Q: What surface of the target does the binder cover?

A: A patch of helices and loops, mixing acidic and hydrophobic side chains, on a phosphopantetheine-binding protein from Eubacteriales Family XIII. Incertae Sedis. Every structure and outcome here is computed, not measured.

Q: The target sequence is: MDKYEQIARTVLEDACETDEIFEDYDMDLLDTGYLDSFALLEIIVSVEEAMGIKVKPTDINKEDIRTVNNFIRFLKKEGGGIADKLYL

The starting binder, a nanobody, is: QVQLVESGGGLVQPGGSLRLSCAASGFTIYDYRMYWVRQAPGKGPEWLSHMRSRSNTTKYTDSVKGRFTISRDNAKNTLYLQMNSLKPDDTAVYYCVARRTGRGASPYWGQGTQVTVSS

A model of the two together, with the target as the first chain:
């Protein structure tokens, strides 16, 4: 399991308080009610802790947390910038 | 009827301590994911801490970790936030929030309690 999938599973299991969301990585977590836009507040903090980065509110939106796959894609995008910041 | 009522806010000097309470009625707080959120003047809401439903598992944002402690008294159906080593930057309205996990649940918010840290 790649590291971004591991981080995504840890963050989303905590926020949703269940692992049943991993039975379908394309399930709509917002329409089902496992998450809402309020959850973005805590998810930003969890991502910053897990990845050691800063996430601006404009860098994430509710579509990024709509599915497990969307969230993994978001983490990979943010993780792609970490190596550059480490050299500065 | 569902209600969350925060109390314990007030004026305190830097370095001081306050304990906030959030009394819940109409539901059992043990069954809900419980949060503390604050909003300073002219800023968006800031998530501070939560306690996982049906668990003692807690989490904190970095700015309060080590200074603030969330706790729950199930017998009193009350959530607490112990705030130590207060700083002027902690000045805000503090809200208790309850979210039921699962389908379709909107979070419940308290009215908020003002905390002012100033000499």
């Amino acid at each position: 399991m790649d590291k971004y999938e591991q981080i995504a599973r840890t963050v989303l299991e905590d926020a949703c308080e269940t692992d049943e969301i991993f039975e379908d990585y394309d399930m709509d977590l917002l329409d089902t009610g496992y998450l809402d836009s309020f959850a973005l507040l805590e998810i930003i903090v969890s991502v910053e802790e897990a990845m050691g980065i800063k996430v601006k509110p404009t860098d994430i939106n509710k579509e990024d947390i709509r599915t497990v796959n969307n969230f993994i894609r978001f983490l990979k995008k943010e993780g792609g910038g970490i190596a550059d910041k480490l050299y500065l | 009827q569902v209600q969350l009522v925060e109390s314990g806010g007030g004026l305190v000097q830097p370095g001081g301590s306050l304990r906030l309470s959030c009394a819940a009625s109409g539901f059992t707080i043990y069954d809900y994911r419980m949060y503390w959120v604050r909003q300073a003047p002219g800023k968006g809401p800031e998530w501070l801490s939560h306690m996982r439903s049906r668990s003692n598992t807690t989490k904190y944002t970095d700015s309060v970790k080590g200074r603030f402690t969330i706790s729950r008294d199930n017998a009193k159906n009350t959530l607490y936030l112990q705030m130590n080593s207060l700083k002027p930057d902690d000045t805000a309205v503090y809200y208790c929030v309850a979210r039921r996990t699962g389908r379709g649940a909107s979070p419940y918010w308290g009215q908020g309690t003002q905390v002012t840290v100033s000499s």

How are variants compared?

A: Each is built on, and judged against, the best design so far, called the parent sequence. Mutations are always in the binder, and numbering is sequential along each chain.

Q: What happens with R to K at position 52, S to Y at position 53 and T to V at position 101?

A: R52 forms salt bridges with target E13 and D14, S53 hydrogen-bonds to target E17, and T101 rests against E17. The variant is predicted to be severely damaging. No reliable binding pose emerges, so the cause is uncertain, though disturbing CDR2's polar contacts may contribute.

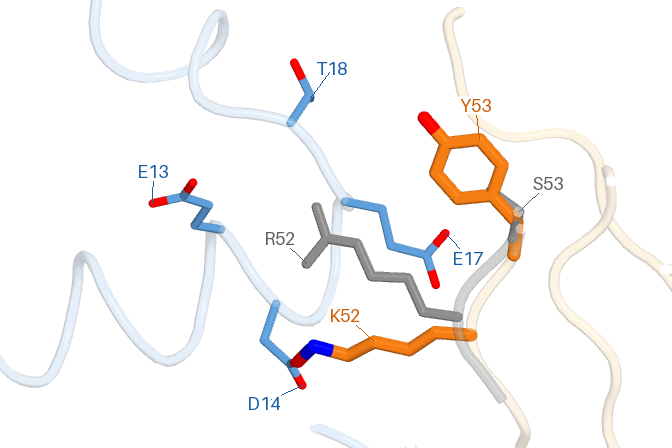
R to K at position 52 and S to Y at position 53, with old side chains gray, new ones orange, and target E13, D14, E17 and T18 blue. In every panel, a dashed line is a polar contact in that particular model; a bond that most other predictions lack is treated as absent in the text.

Q: And T to E at position 57, R to P at position 103 and A to S at position 105?

A: Only R103 has a steady contact, against target T32. This variant comes out ahead in the prediction and becomes the parent sequence. P103 lies against target Y34, and S105 hydrogen-bonds to the backbone of target G33. These CDR3 contacts may outweigh placing E57 near the like charge of target D14.

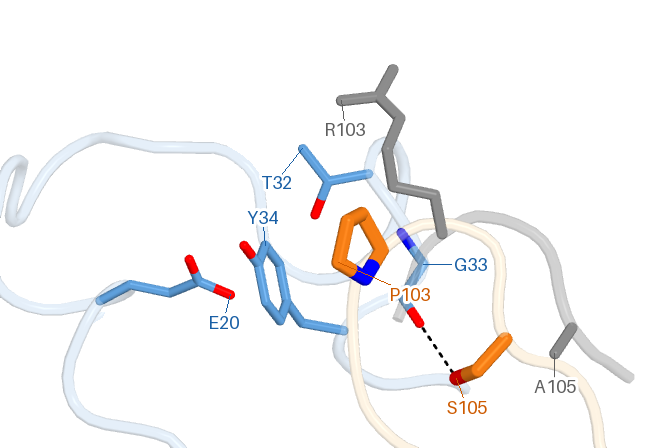
R to P at position 103 and A to S at position 105, with target T32, G33 and Y34.

Q: What about D to N at position 31, T to V at position 101 and P to R at position 103?

A: D31 has no steady partner, T101 touches target C16 and E17, and P103 meets target Y34. The prediction puts this variant behind. V101 keeps only E17, and R103 merely grazes target T32 and Y34. Looser packing could matter, but no single mutation can be blamed.

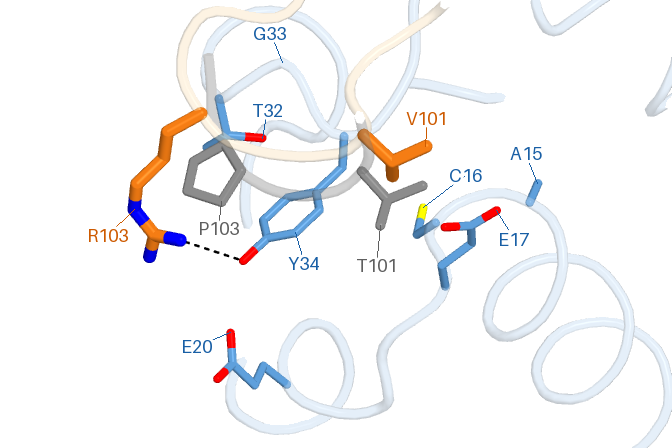
T to V at position 101 and P to R at position 103, with target C16, E17, T32 and Y34.

Q: How do S to K at position 53 and E to H at position 57 fare?

A: S53 hydrogen-bonds to target E17, while E57 sits near target D14. The pair is predicted to be strongly deleterious, with no dependable pose. Adding positive charge near acids is evidently not enough, perhaps because lysine fits poorly in serine's place.

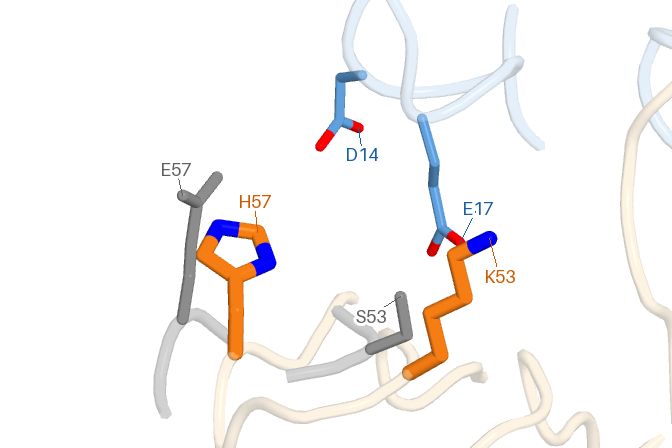
S to K at position 53 and E to H at position 57, with target D14 and E17.

Q: Consider R to V at position 52, T to F at position 101 and P to R at position 103.

A: R52 pairs with target E13 and D14, T101 touches target C16 and E17, and P103 meets target Y34. The variant falls far behind in the prediction, and its placement is uncertain. Valine cannot form salt bridges, which is one possible cause.

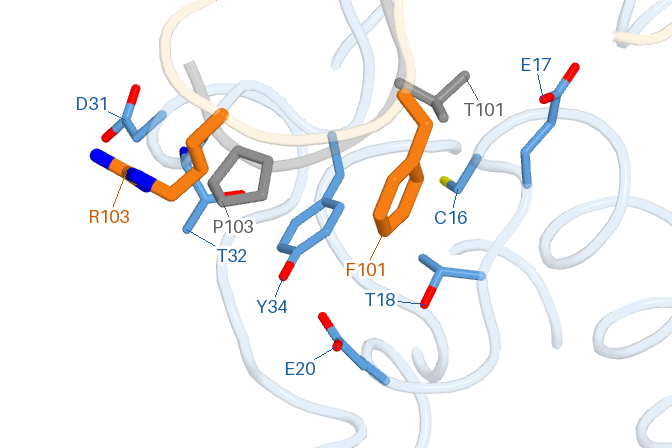
T to F at position 101 and P to R at position 103, with target C16, E17, T32 and Y34.

Q: What of R to N at position 33, S to N at position 53 and S to Y at position 105?

A: R33 forms salt bridges with target D14, E17 and E42. S53 bonds to target E17, and S105 to the target G33 backbone. The predicted damage is large, leaving no trustworthy pose. Short, neutral asparagine probably cannot replace a long cation among those acids.

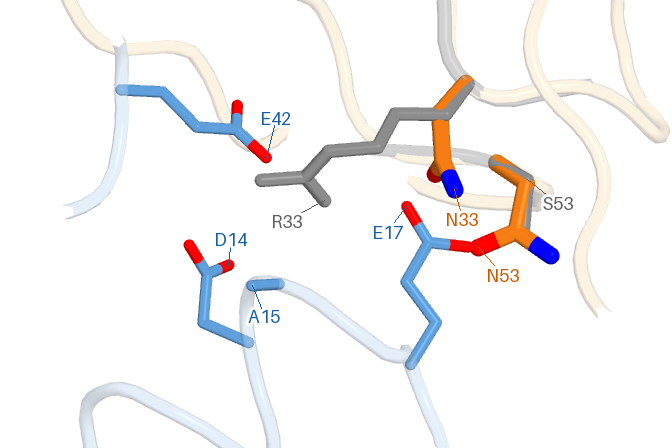
R to N at position 33 and S to N at position 53, overlaid on the parent's pose, with target D14, E17 and E42.

Q: And R to H at position 33, T to H at position 101 and P to L at position 103?

A: R33 engages that acidic cluster, T101 lies against target C16 and E17, and P103 against target Y34. This combination is predicted to be highly deleterious. No convincing complex forms, possibly because histidine at 33 is shorter than arginine and mostly uncharged.

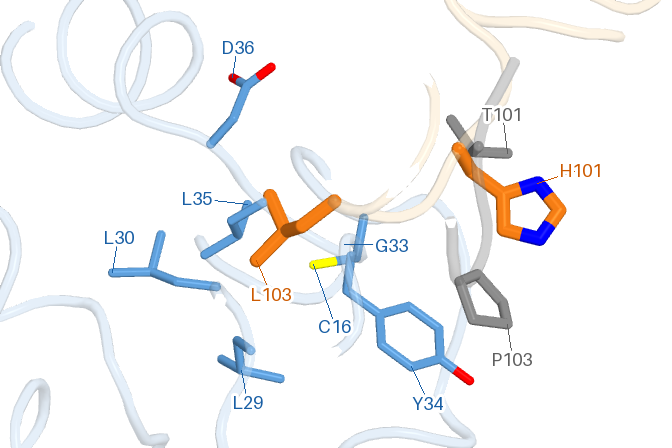
T to H at position 101 and P to L at position 103, overlaid on the parent's pose, with target C16, G33 and Y34.

Q: What follows from V to Q at position 97, T to K at position 101 and G to L at position 102?

A: V97 packs against target F38, T101 touches target C16 and E17, and G102 brushes target C16, G33 and Y34. The variant comes out far behind in the prediction, without a settled pose. Polar glutamine may suit the F38 ring poorly, or the added bulk may distort CDR3.

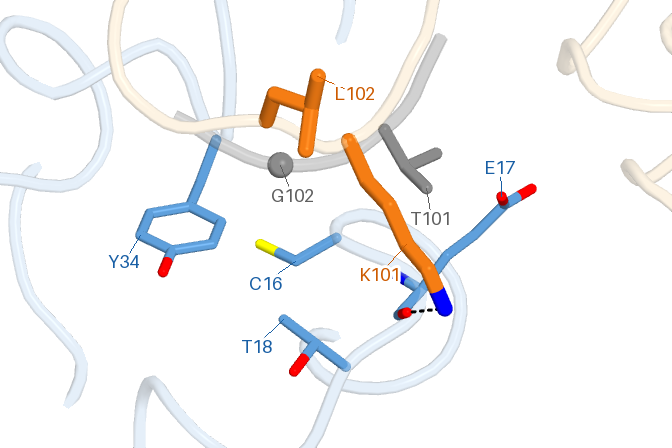
T to K at position 101 and G to L at position 102, with target C16, E17 and Y34.

Q: Take R to S at position 33, Y to S at position 35 and G to V at position 102.

A: R33 bridges the acidic cluster, Y35 touches target F38 and hydrogen-bonds to target E42, and G102 makes only glancing contact. These mutations are predicted to be very damaging. S33 manages only a hydrogen bond to target E17, and S35 keeps F38 but loses E42. The serines appear too short to engage E42, and neither supplies a charge.

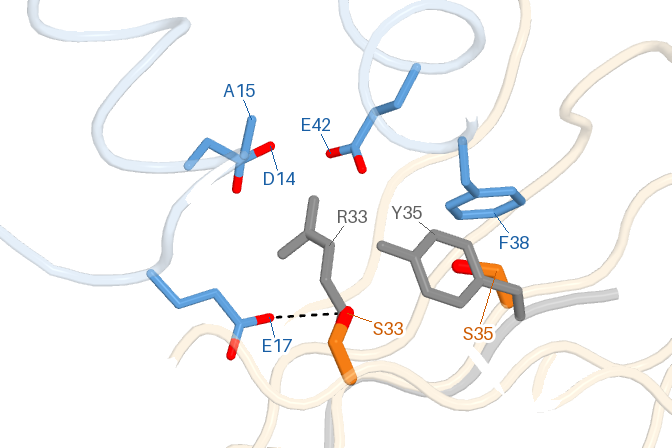
R to S at position 33 and Y to S at position 35, with target D14, E17, F38 and E42.

Q: How about Y to L at position 35, R to F at position 99 and P to V at position 103?

A: Y35 contacts target F38 and E42, R99 bonds to target E42 and the A15 backbone, and P103 meets target Y34. The prediction leaves this variant far behind. F99 lies against target L35 and D36, while the new residues at 35 and 103 hardly reach the target. Hydrophobic contact seems a poor substitute for the lost polar bonds.

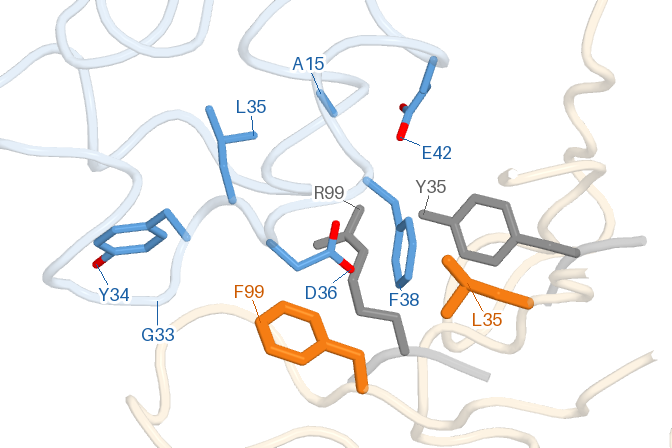
Y to L at position 35 and R to F at position 99, with target A15, L35, D36, F38 and E42.

Q: And E to H at position 57, G to W at position 102 and S to Q at position 105?

A: E57 neighbors target D14, G102 skims the surface, and S105 bonds to the target G33 backbone. The variant is predicted to be deleterious. H57 only grazes D14. W102 packs against target T32 and Y34, but P103 loses Y34 and Q105 lacks the G33 bond, suggesting that the larger side chains displace CDR3.

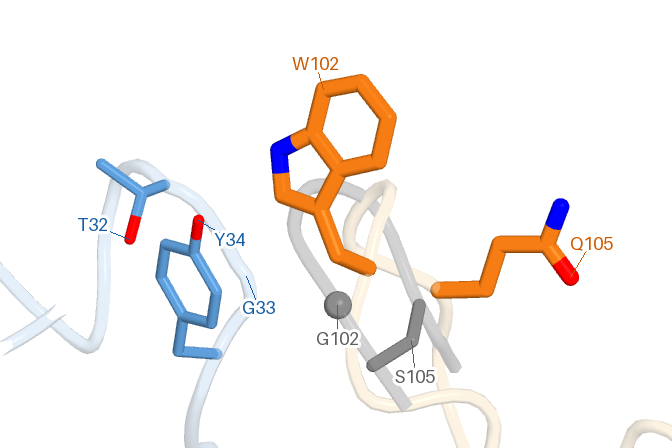
G to W at position 102 and S to Q at position 105, with target T32, G33 and Y34.

Q: What about S to G at position 53, G to D at position 104 and S to T at position 105?

A: S53 bonds to target E17, G104 pairs backbone to backbone with target T32, and S105 bonds to target G33. A large loss is predicted, and the binder finds no clear pose. Removing serine's hydroxyl at 53 or crowding the close backbone approach at 104 could be responsible.

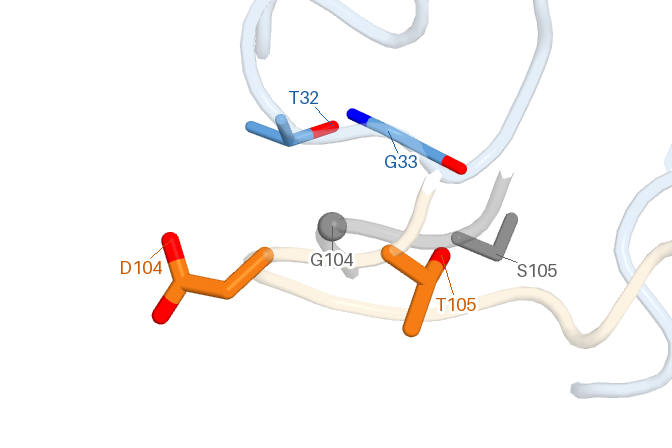
G to D at position 104 and S to T at position 105, with target T32 and G33.

Q: How do R to K at position 33 and T to V at position 101 compare?

A: R33 bridges target D14, E17 and E42, and T101 touches target C16 and E17. The pair is predicted to be advantageous and is carried forward. K33 keeps the E17 and E42 salt bridges and hydrogen-bonds to the backbones of target D14 and A15, while V101 rests on E17. Lysine's compact charged tip may fit this site better, though its effect is not isolated.

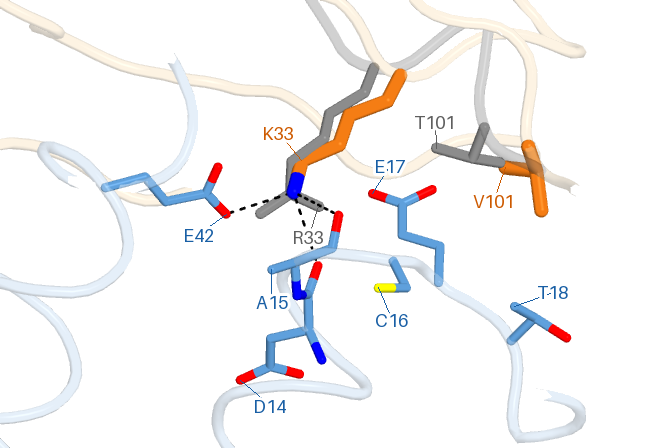
R to K at position 33 and T to V at position 101, with target D14, A15, E17 and E42.

Q: What happens with R to K at position 100, S to Y at position 106 and P to V at position 107?

A: Of these, only P107 steadily touches the target, at D36. The variant is predicted to be beneficial and becomes the parent sequence. V107 packs against target F38, and binder H50 gains a hydrogen bond to target D14. More hydrophobic cover for F38 is a plausible reason. K100 and Y106 make no steady contact, so any contribution from them is unexplained.

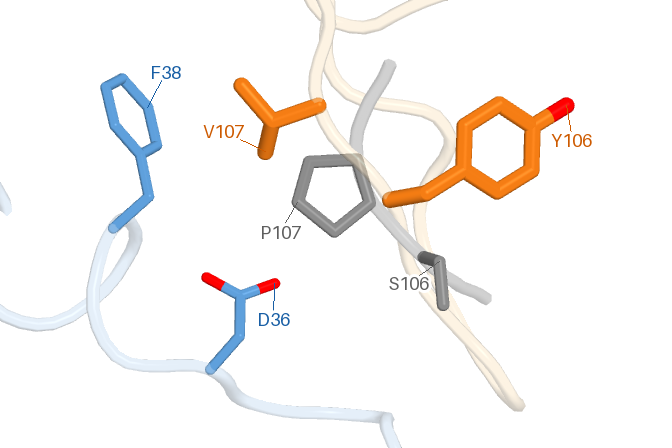
S to Y at position 106 and P to V at position 107, with target D36 and F38.

Q: And Y to A at position 35, S to F at position 53 and G to A at position 104?

A: Y35 contacts target F38 and E42, S53 bonds to target E17, and G104 pairs with the backbones of target T32 and G33. This variant comes out behind in the prediction. A35 loses steady contact, F53 trades its side-chain hydrogen bond to E17 for packing, and A104 keeps only T32. Any of these losses could contribute.

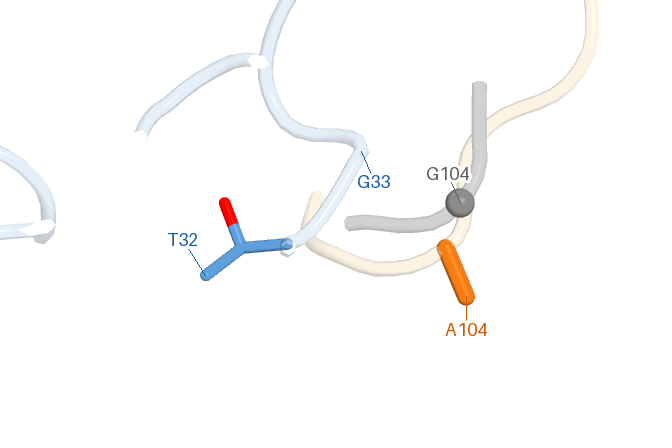
G to A at position 104, with target T32 and G33.

Q: What of V to T at position 101 and P to R at position 103?

A: V101 leans on target E17, and P103 on target Y34. The pair is predicted to be neutral, and the parent sequence stays. T101 adds a hydrogen bond to E17 and R103 packs against target T32 and Y34, but binder K33 loses its E17 salt bridge. The gains and losses may cancel.

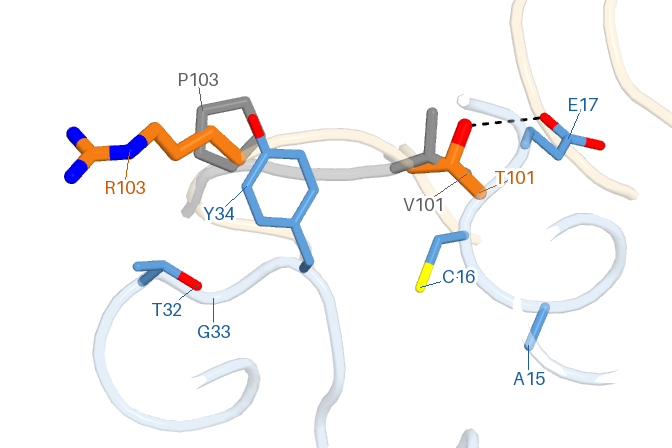
V to T at position 101 and P to R at position 103, with target E17, T32 and Y34.

Q: How about K to R at position 33, S to A at position 105 and Y to A at position 106?

A: K33 engages the acidic cluster, S105 hydrogen-bonds to target G33 and D36, and Y106 has no steady partner. The variant is predicted to be damaging. R33 adds a salt bridge to target D14 but lacks the target A15 backbone bond, and A105 only rests against G33. The missing hydrogen bonds may explain the decline.

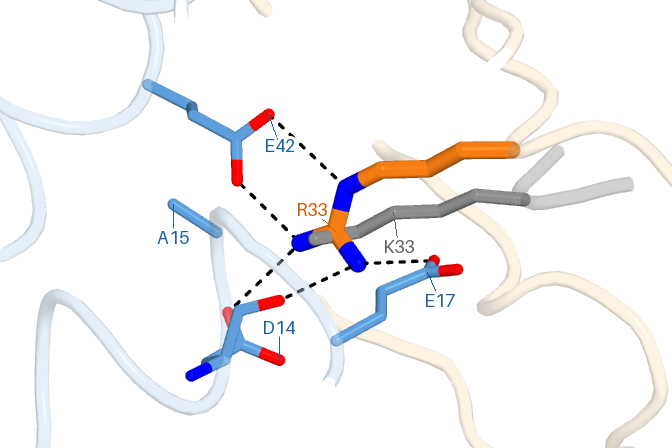
K to R at position 33, with target D14, A15, E17 and E42.

Q: Which design is best overall?

A: The one carrying K33, E57, K100, V101, P103, S105, Y106 and V107. It comes out far ahead of the start in the prediction, with a confidently modelled interface.

Its sequence is: QVQLVESGGGLVQPGGSLRLSCAASGFTIYDYKMYWVRQAPGKGPEWLSHMRSRSNETKYTDSVKGRFTISRDNAKNTLYLQMNSLKPDDTAVYYCVARKVGPGSYVYWGQGTQVTVSS

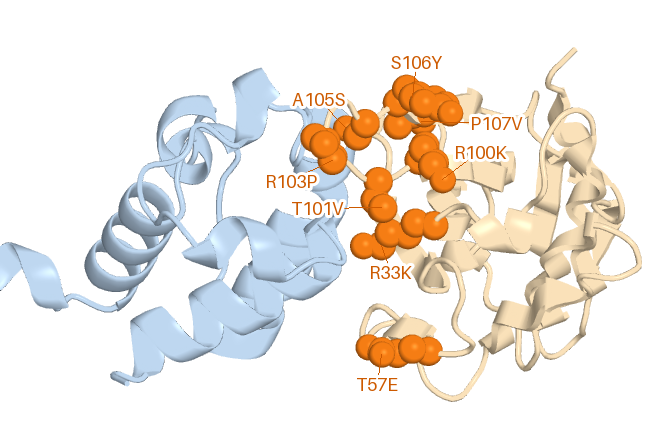
The final complex, with the target pale blue, the binder pale orange and side chains that differ from the start as orange spheres.

Q: What does this target want from a binder?

A: The predictions favor long, positively charged side chains at binder positions 33, 52 and 99, facing the target's acids and backbone carbonyls. Lysine appears preferable at 33, though mutations always come in groups, so individual preferences are inferences. They also favor hydroxyl groups: Y35 for target E42, S53 for target E17, and S105 for target G33 and D36.

Target F38 is best covered by hydrophobic residues, here binder Y35, V37, V97, V107 and W109, while binder W47 lies against target L41 and V45. Glycine at 102 and 104 seems to let CDR3 approach the target's T32 to Y34 loop closely. There is some latitude for valine or threonine at 101 and proline or arginine at 103, depending on the combination.

The predictions disfavor removing the charge at 33, 52 or 99, shrinking Y35, replacing S53, and adding bulk at 101, 102, 104 or 105.